Reading a nanobody's interface with PCu(A)C

The target is PCu(A)C, a copper chaperone from Simiduia. The site spans several strands and nearby loops, mixing methionines and histidines with charged side chains.

The target sequence: MILRSGLLLGLLWSSWLSAEMLVSDAWARESVPGTNTSALFATIENTERKATQLVAVVVDGVDKAELHAHNEEGGMMRMRRVTGVSVAGRSSVTLAPGGYHVMLFQLRQPLKAGTELPVEFKFSNGEKVKAVARVLSPADAMPHHNH

The starting nanobody: QVQLQESGGGLVQAGGSLRLSCAASGNLFGIILMGWYRQAPGKERELVASIAFFGPTNYADSVKGRFTISRDNAKNTVYLQMNSLKPEDTAVYYCAAARAKDGELDWQKESSYDYWGQGTQVTVSS

Modelled complex:
């Protein structure tokens, strides 16, 4: 007498992880006294297979945030607004002082070291990523390159 | 609206050092770039060094390794430390500043700079 309890579960439940954009290490420069401008930096990771673009950044207390590029090409240093920052699939881009970065214009209040900024990063695929940027002093924000 | 006051020029022997200062005052909203230009007799004004408020710097090839630009944000002052001075460094040195622009900002292009100091003479004797 053969007892066989065979339950054949014929379905692979493929829990496809949702493709997502990730933001880490967000920080902003402490503002210069008497000015209303600063800069914001972060690392952006694309865990998706398809490339996408960072197209906008929204920062509490800042009236205008713009994506900029800072390049040396043919011995000419340039800084210009860009409409997006491409992030290849399965790759990352670091927004940094010597490269792509976010210019913060028309600060409503000075940015003080040790405080935090709520930030939203908007992507061309419709994704939005919230982060908190730390405000760093020049000494704490100094990169170990570009001097 | 923006005033730039240079100081620290003078006469120095070749191999010597000077430190130039540029104090900025007035309405500094939107100022993102400051720098030093120089003009020798009979020559066009040329970039020496520039610095963005968020750190990046640029140098003319002729001064790399000898000159250092720096910024004291608390004083709104930019410095040019000039070491190993040569007779070819003899010029009037001008401080310049640029506001953010909607288009491209070329750090080497004189027309990118909106404000200029009156200049300070640096003379390097042999």
């Amino acid at each position: 007498m053969i007892l066989r309890s065979g339950l054949l579960l014929g379905l692979l439940w493929s829990s496809w992880l949702s493709a997502e954009m990730l933001v880490s290490d967000a920080w902003a420069r402490e503002s210069v006294p008497g000015t209303n401008t600063s800069a914001l930096f972060a690392t952006i990771e694309n865990t998706e297979r398809k490339a996408t673009q960072l197209v906008a950044v929204v920062v509490d207390g800042v009236d205008k945030a713009e994506l900029h590029a800072h390049n040396e090409e043919g011995g000419m240093m340039r800084m210009r607004r860009v409409t997006g920052v491409s992030v290849a699939g399965r790759s990352s881009v670091t927004l940094a002082p010597g490269g792509y970065h976010v210019m913060l214009f028309q600060l409503r209040q000075p940015l003080k070291a040790g405080t935090e900024l709520p930030v939203e990063f908007k992507f061309s695929n419709g994704e939005k990523v919230k982060a908190v940027a730390r405000v760093l002093s020049p000494a704490d924000a100094m990169p170990h390159h570009n001097h | 609206q923006v005033q730039l006051q240079e100081s620290g020029g003078g006469l120095v022997q070749a191999g010597g050092s000077l430190r130039l200062s540029c104090a900025a005052s007035g309405n500094l909203f939107g100022i993102i770039l400051m720098g030093w230009y120089r003009q020798a007799p009979g020559k066009e004004r040329e970039l020496v060094a520039s610095i963005a408020f968020f750190g990046p710097t640029n140098y003319a090839d002729s001064v790399k390794g000898r000159f250092t630009i720096s910024r004291d944000n608390a004083k709104n002052t930019v410095y040019l430390q000039m070491n190993s001075l040569k007779p070819e460094d003899t010029a009037v040195y001008y401080c310049a500043a640029a506001r953010a622009k909607d288009g491209e900002l070329d750090w080497q292009k004189e027309s990118s700079y909106d404000y200029w100091g009156q200049g300070t003479q640096v003379t390097v004797s042999s």

Numbering runs sequentially along each chain, with no antibody scheme. All structures and binding effects here are computed and would need confirming by experiment. Each mutant is built from, and compared with, the best design so far, called the reference. Edits always name binder residues.

Is the Phe29Ala, Gly55Arg mutant predicted to bind more strongly than the reference, or more weakly? Much more weakly, with no reliable pose. In CDR1, Phe29 rests against the target's Gly34, Thr35 and Asn36, while CDR2's Gly55 grazes target Arg29. Removing the ring or bringing two arginines together could each be costly.

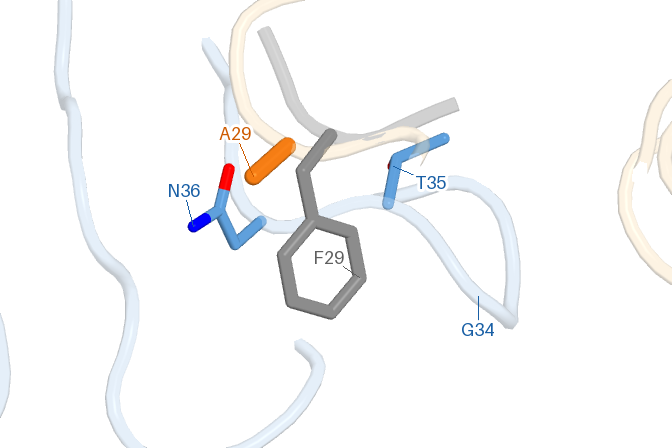
Phe29Ala beside target Gly34, Thr35 and Asn36, with the old side chain gray, the new one orange and target residues blue. Each close-up shows one of several predicted models, with close polar atoms joined by dashes; some don't hold up in repeat predictions, and the text doesn't count them.

What about Leu28Pro, Phe29Trp and Gly55Phe: gain, loss or wash? A large predicted loss, again without a trustworthy pose. Leu28 and Phe29 border the target's Gly34 and Thr35, where proline could distort CDR1 and tryptophan could crowd it. Both mutants so far also replace Gly55, which may have little room.

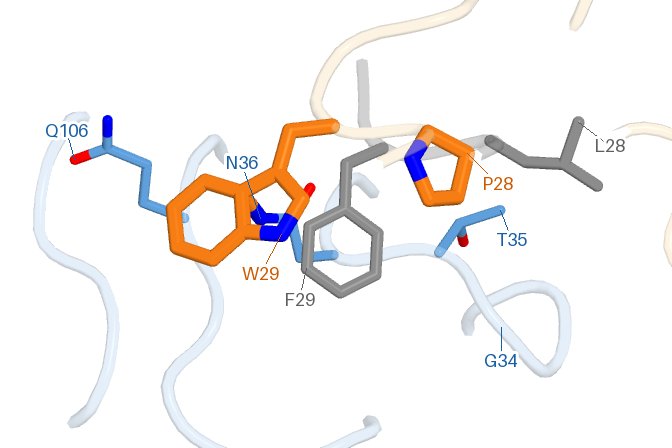
Phe29Trp and Leu28Pro near target Gly34, Thr35 and Asn36.

Would Leu105Phe with Trp107Gly leave binding unaffected? Essentially yes, the prediction says, so the reference stays. These CDR3 positions keep their backbone hydrogen bonds to target Met79 and Met77, respectively. Phe105 lies against Met79 as leucine did, while Gly107 gives up tryptophan's packing on target His70 and Met77. Backbone pairing may matter more here than a large ring.

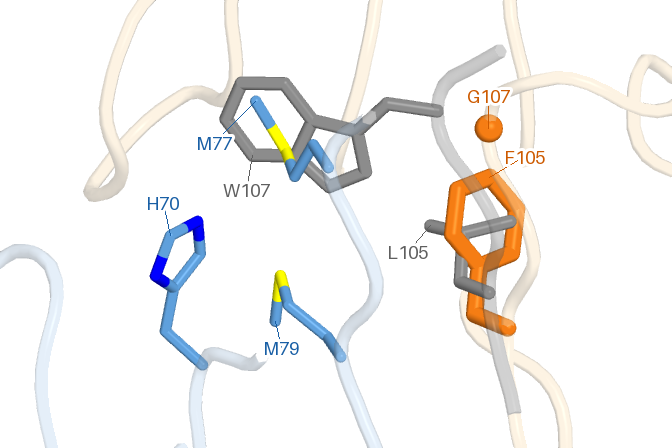
Leu105Phe and Trp107Gly with target His70, Met77 and Met79.

Which describes Asp106Tyr, a stronger binder or a weaker one? A stronger one in the model, and it becomes the reference. Aspartate only brushes the target's strand, whereas tyrosine settles against Met76 and Arg78, plausibly because a ring suits their long side chains. The binder's Gln108 also gains a hydrogen bond to the backbone of target Met77, and its Lys109 reaches target Met76.

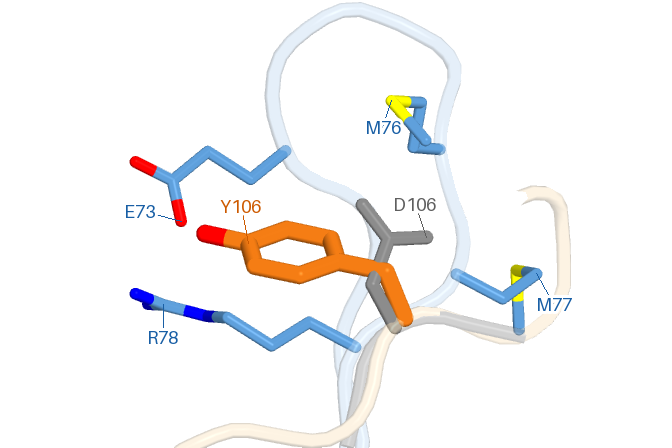
Asp106Tyr with target Met76, Met77 and Arg78.

A quick check on Leu28Phe with Leu105Asp: gain, loss or wash? A heavy predicted loss, with no dependable pose. In the reference, Leu28 touches target Thr35 and Leu105 pairs with the backbone of target Met79. A charge beside that methionine may be unwelcome, though the bulkier residue in CDR1 could also be responsible.

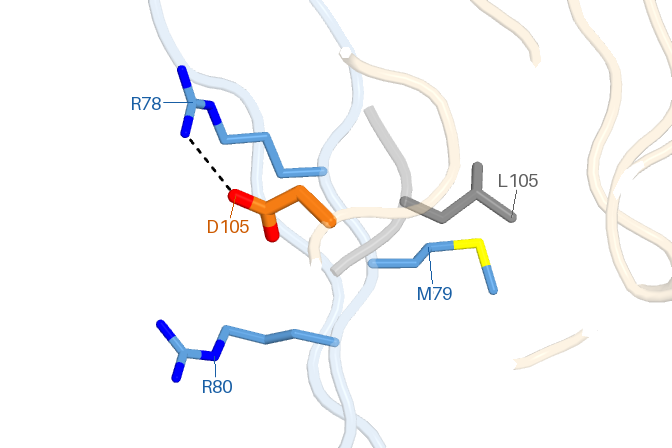
Leu105Asp near target Arg78, Met79 and Arg80.

Is it true that Ala100Tyr and Trp107Phe make no difference? No, predicted binding rises, and both carry forward. Ala100 meets only target Phe105; tyrosine also reaches His68 and Met79 and hydrogen-bonds to Glu66. The binder's Phe107 keeps the backbone bond to target Met77 and lies against His70 and Met79. Tyrosine's longer reach is an appealing explanation, but neither edit is tested alone.

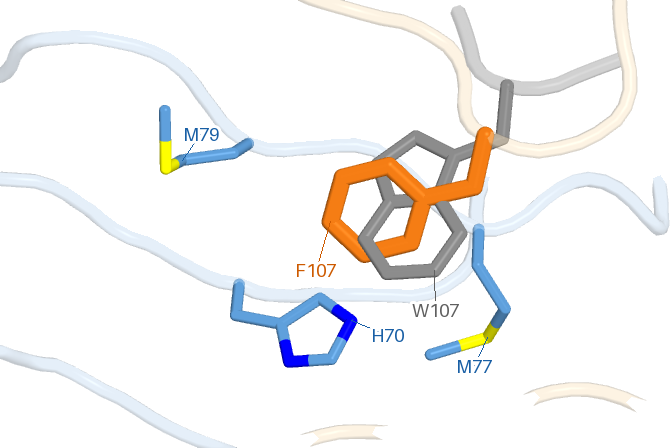
Trp107Phe with target His70, Met77 and Met79.

Do Phe54Thr, Tyr106Gln and Phe107Met make a stronger binder or a weaker one? A weaker one, as computed. CDR2's Phe54 contacts target Ala39, Met79, His101 and Met103; threonine keeps only Ala39, though it adds a backbone bond to Arg29. Gln106 retains tyrosine's partners, while Met107 trades target His70 and Met79 for Met77. Shedding these rings together probably leaves the surface less well filled.

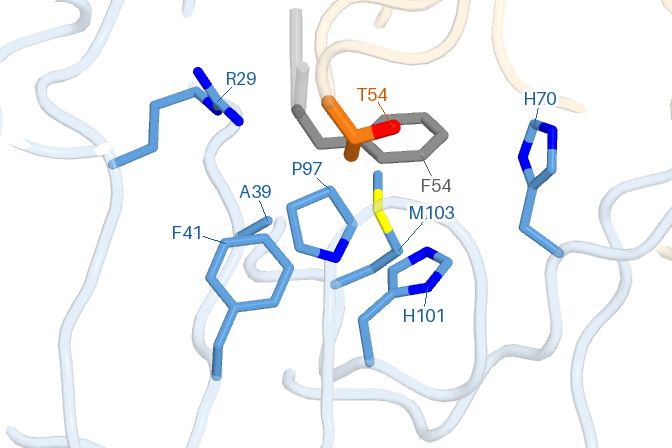
Phe54Thr among target Arg29, Ala39, His101 and Met103.

Is Pro56Gly with Phe107Arg a gain, a loss or a wash? A large predicted loss, and the pose becomes uncertain. Binder Pro56 and Phe107 both lean on target His70, with the proline also meeting Pro97. Glycine may loosen CDR2, and arginine may sit poorly among methionines near target Arg78.

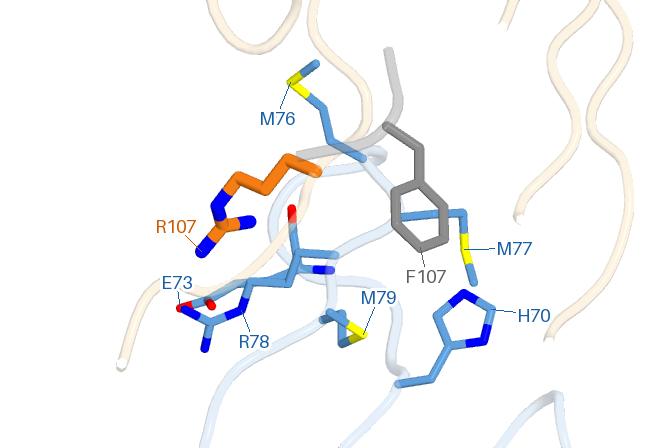
Phe107Arg laid onto the earlier design's pose, near target His70, Met77, Arg78 and Met79.

Would binding be unchanged by Phe54Ile and Phe107Thr? Yes, it is expected to be about the same, and neither is kept. Ile54 holds on to target Ala39 and His101 and adds a backbone bond to Arg29. Thr107 loses the ring's contacts but touches target Met77 and preserves the backbone pairing. Neither position seems to require an aromatic residue.

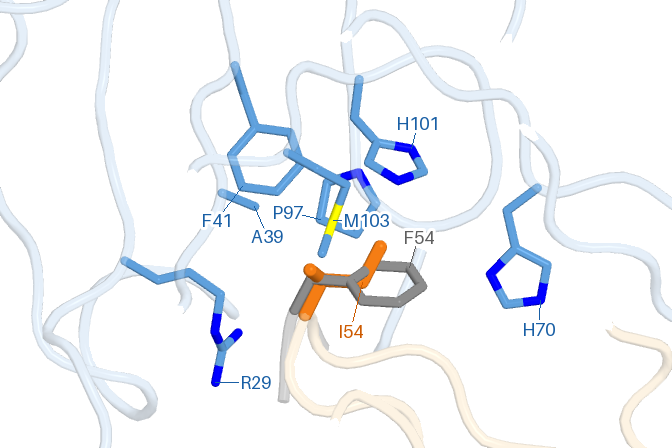
Phe54Ile among target Arg29, Ala39 and His101.

Is the Gly30Ser, Glu104Phe mutant stronger or weaker? Neither: it is predicted to bind equivalently, and the reference stands. Ser30 keeps glycine's backbone bond to target Asn36. Phe104 forfeits glutamate's salt bridge with target Arg78 but still lies against Arg80. New packing, including binder Phe107 on target Arg78, may compensate.

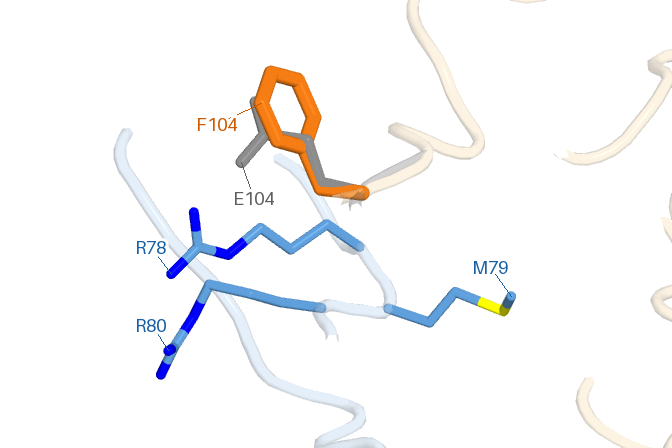
Glu104Phe beside target Arg78, Met79 and Arg80.

How do Phe29Thr and Glu104Trp come out: gain, loss or wash? A computed wash, so neither is adopted. Thr29 exchanges the ring's packing for a backbone bond to target Gly34. Trp104 loses the salt bridge but spreads across target Asn71, Arg78, Met79 and Arg80. Gains and losses may simply cancel.

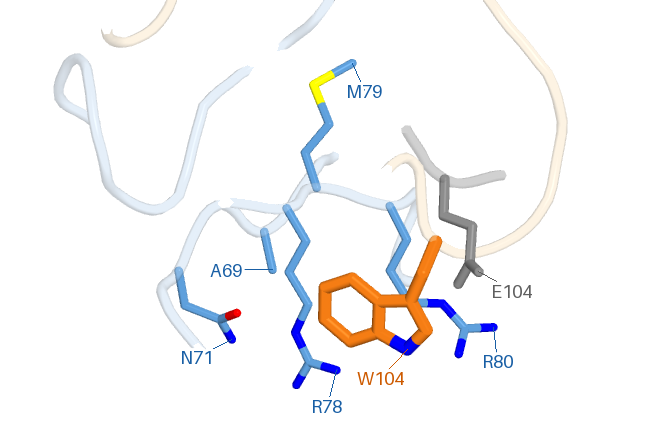
Glu104Trp with target Asn71, Arg78, Met79 and Arg80.

Do Ile31Gln, Gly103Glu and Gln108Asn leave binding as it is? No, it rises in the prediction, giving a new reference. Glu103 keeps glycine's backbone bond to target Arg81 and adds a salt bridge with it. The shorter Asn108 hydrogen-bonds to the target backbone at Gly75 as well as Met77. Ile31 only grazes target Thr37, and Gln31 has no lasting partner. The CDR3 edits look the likelier contributors, though none is isolated.

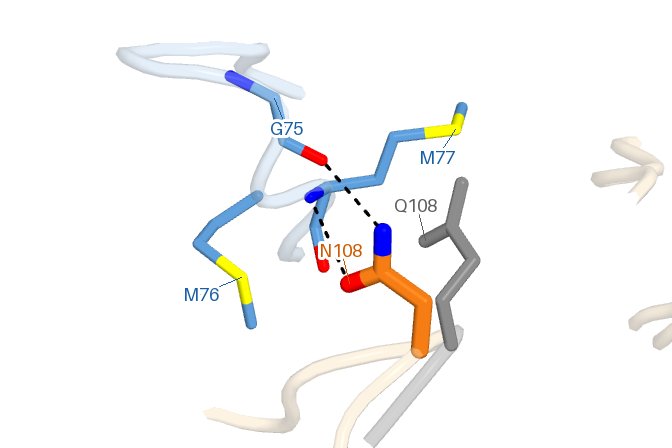
Gln108Asn beside target Gly75, Met76 and Met77.

Stronger or weaker with Gly30Glu and Phe107Tyr? Stronger, by the model's estimate, and both edits stay. Glu30 makes the same backbone bond to target Asn36 as glycine. Tyr107 preserves most of phenylalanine's packing and adds a hydrogen bond to target His70. A hydroxyl suits a histidine neighbour, which may explain the gain, although Glu30 could contribute.

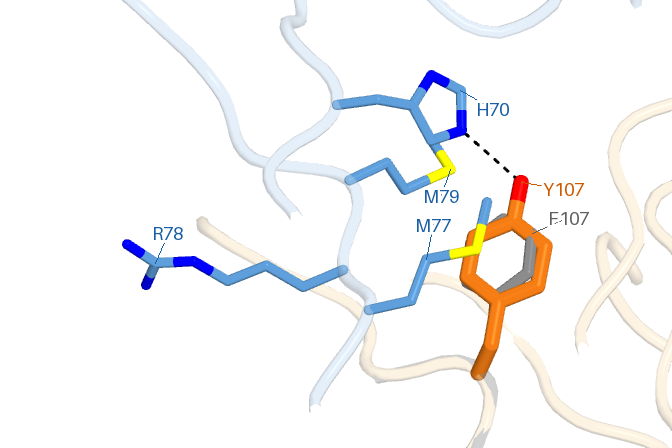
Phe107Tyr with target His70, Met77, Arg78 and Met79.

Leu28Tyr with Leu105Arg: gain, loss or wash? A steep predicted loss, without a credible pose. Leu28 skims target Pro33, Gly34 and Thr35, while Leu105 rests on target Met79. This echoes the earlier pairing of a ring at binder position 28 with a charge at 105, so the two possible causes remain entangled.

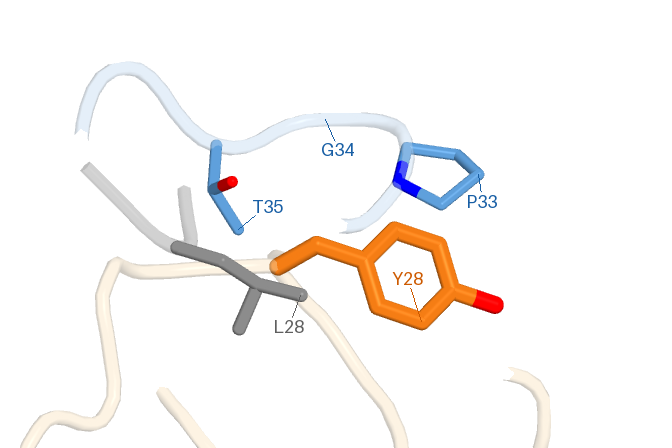
Leu28Tyr near target Pro33, Gly34 and Thr35.

Is it true that Asn58Ile and Asn108Ser have no effect? No, predicted binding drops sharply. In CDR2, Ile58 touches target Met77 just as asparagine does. Ser108, however, loses the hydrogen bonds to target Gly75 and Met77, and binder Glu103 lets go of target Arg81. Serine may be too short to secure CDR3 along the strand.

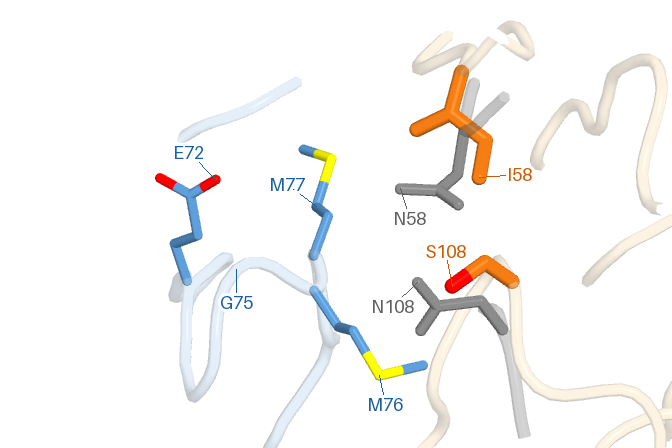
Asn108Ser and Asn58Ile near target Gly75, Met76 and Met77.

Would Ile32Met, Tyr100Arg and Glu103Gln give a stronger binder or a weaker one? A far weaker one in the model, with no convincing pose. Ile32 makes only glancing contacts, but the other edits remove the tyrosine hydrogen-bonded to target Glu66 and the charge paired with target Arg81. Arginine might seem a natural partner for Glu66, yet may poorly replace a ring against target His68 and Phe105.

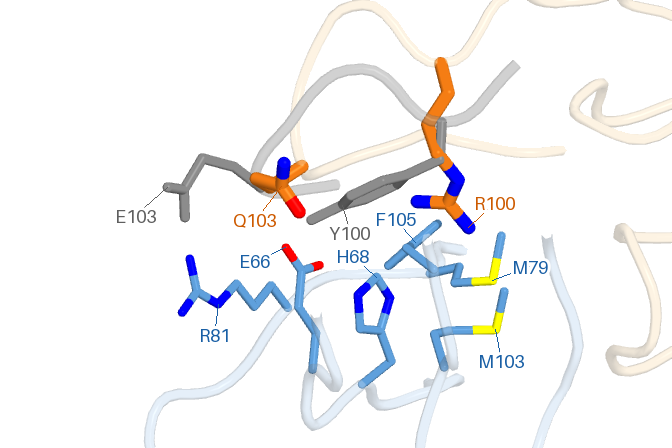
Tyr100Arg and Glu103Gln near target Glu66, His68, Arg81 and Phe105.

And Phe54Tyr with Gly55Ser: gain, loss or wash? A large computed loss. Tyr54 keeps target His101 and Met103 but leaves Arg29, Ala39, Phe41, His70 and Pro97, reaching Met79 and Gly98 instead. Position 55 shifts from target Arg29 toward His70, and binder Pro56 loses that histidine. Either the added hydroxyl or the loss of glycine's flexibility could be displacing CDR2.

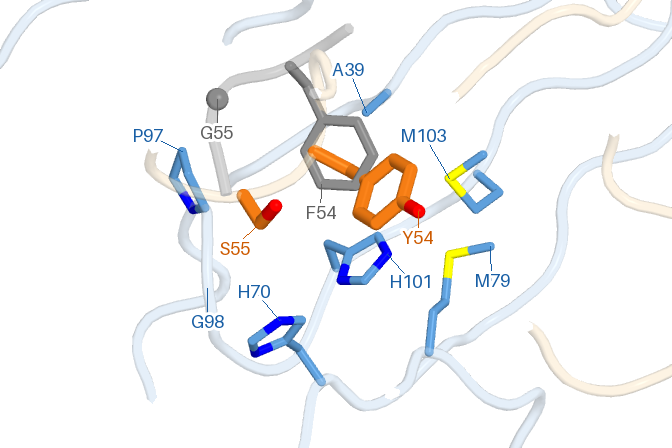
Phe54Tyr and Gly55Ser near target His70, Gly98, His101 and Met103.

The best design overall carries Gly30Glu, Ile31Gln, Ala100Tyr, Gly103Glu, Asp106Tyr, Trp107Tyr and Gln108Asn. It is predicted to bind far better than the start, with a confidently modelled interface.

Its sequence: QVQLQESGGGLVQAGGSLRLSCAASGNLFEQILMGWYRQAPGKERELVASIAFFGPTNYADSVKGRFTISRDNAKNTVYLQMNSLKPEDTAVYYCAAARYKDEELYYNKESSYDYWGQGTQVTVSS

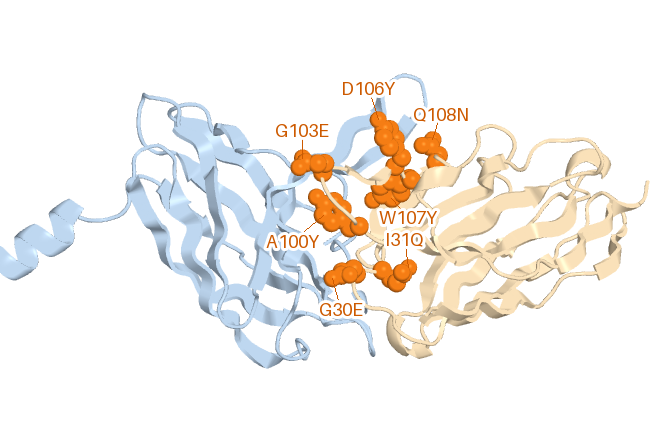
The final complex, with the target pale blue, the binder pale orange and side chains that differ from the start as orange spheres.

So what does this target want? The predictions favor a CDR3 whose backbone, at positions 103, 105 and 107, pairs with target Arg81, Met79 and Met77. The clearest side-chain preference is binder Tyr106 against target Met76 and Arg78, the only edit tested alone. Favored in combination are Tyr100 by target Glu66 and His68, Glu103 opposite target Arg81, Tyr107 by target His70, and Asn108 bonding to the target's backbone. Binder position 104 can take an acid or a ring. Elsewhere, the best design keeps Phe29 on the target's Gly34 to Asn36 loop, and hydrophobic Phe53, Phe54 and Pro56 on the patch around target Ala39, His70 and Met103.

The predictions disfavor replacing binder Leu28, Gly55 or Pro56, putting a charge at 105 or arginine at 100 or 107, and shortening Asn108 to serine. Each of those changes comes with other edits, so treat them as warnings rather than isolated causes.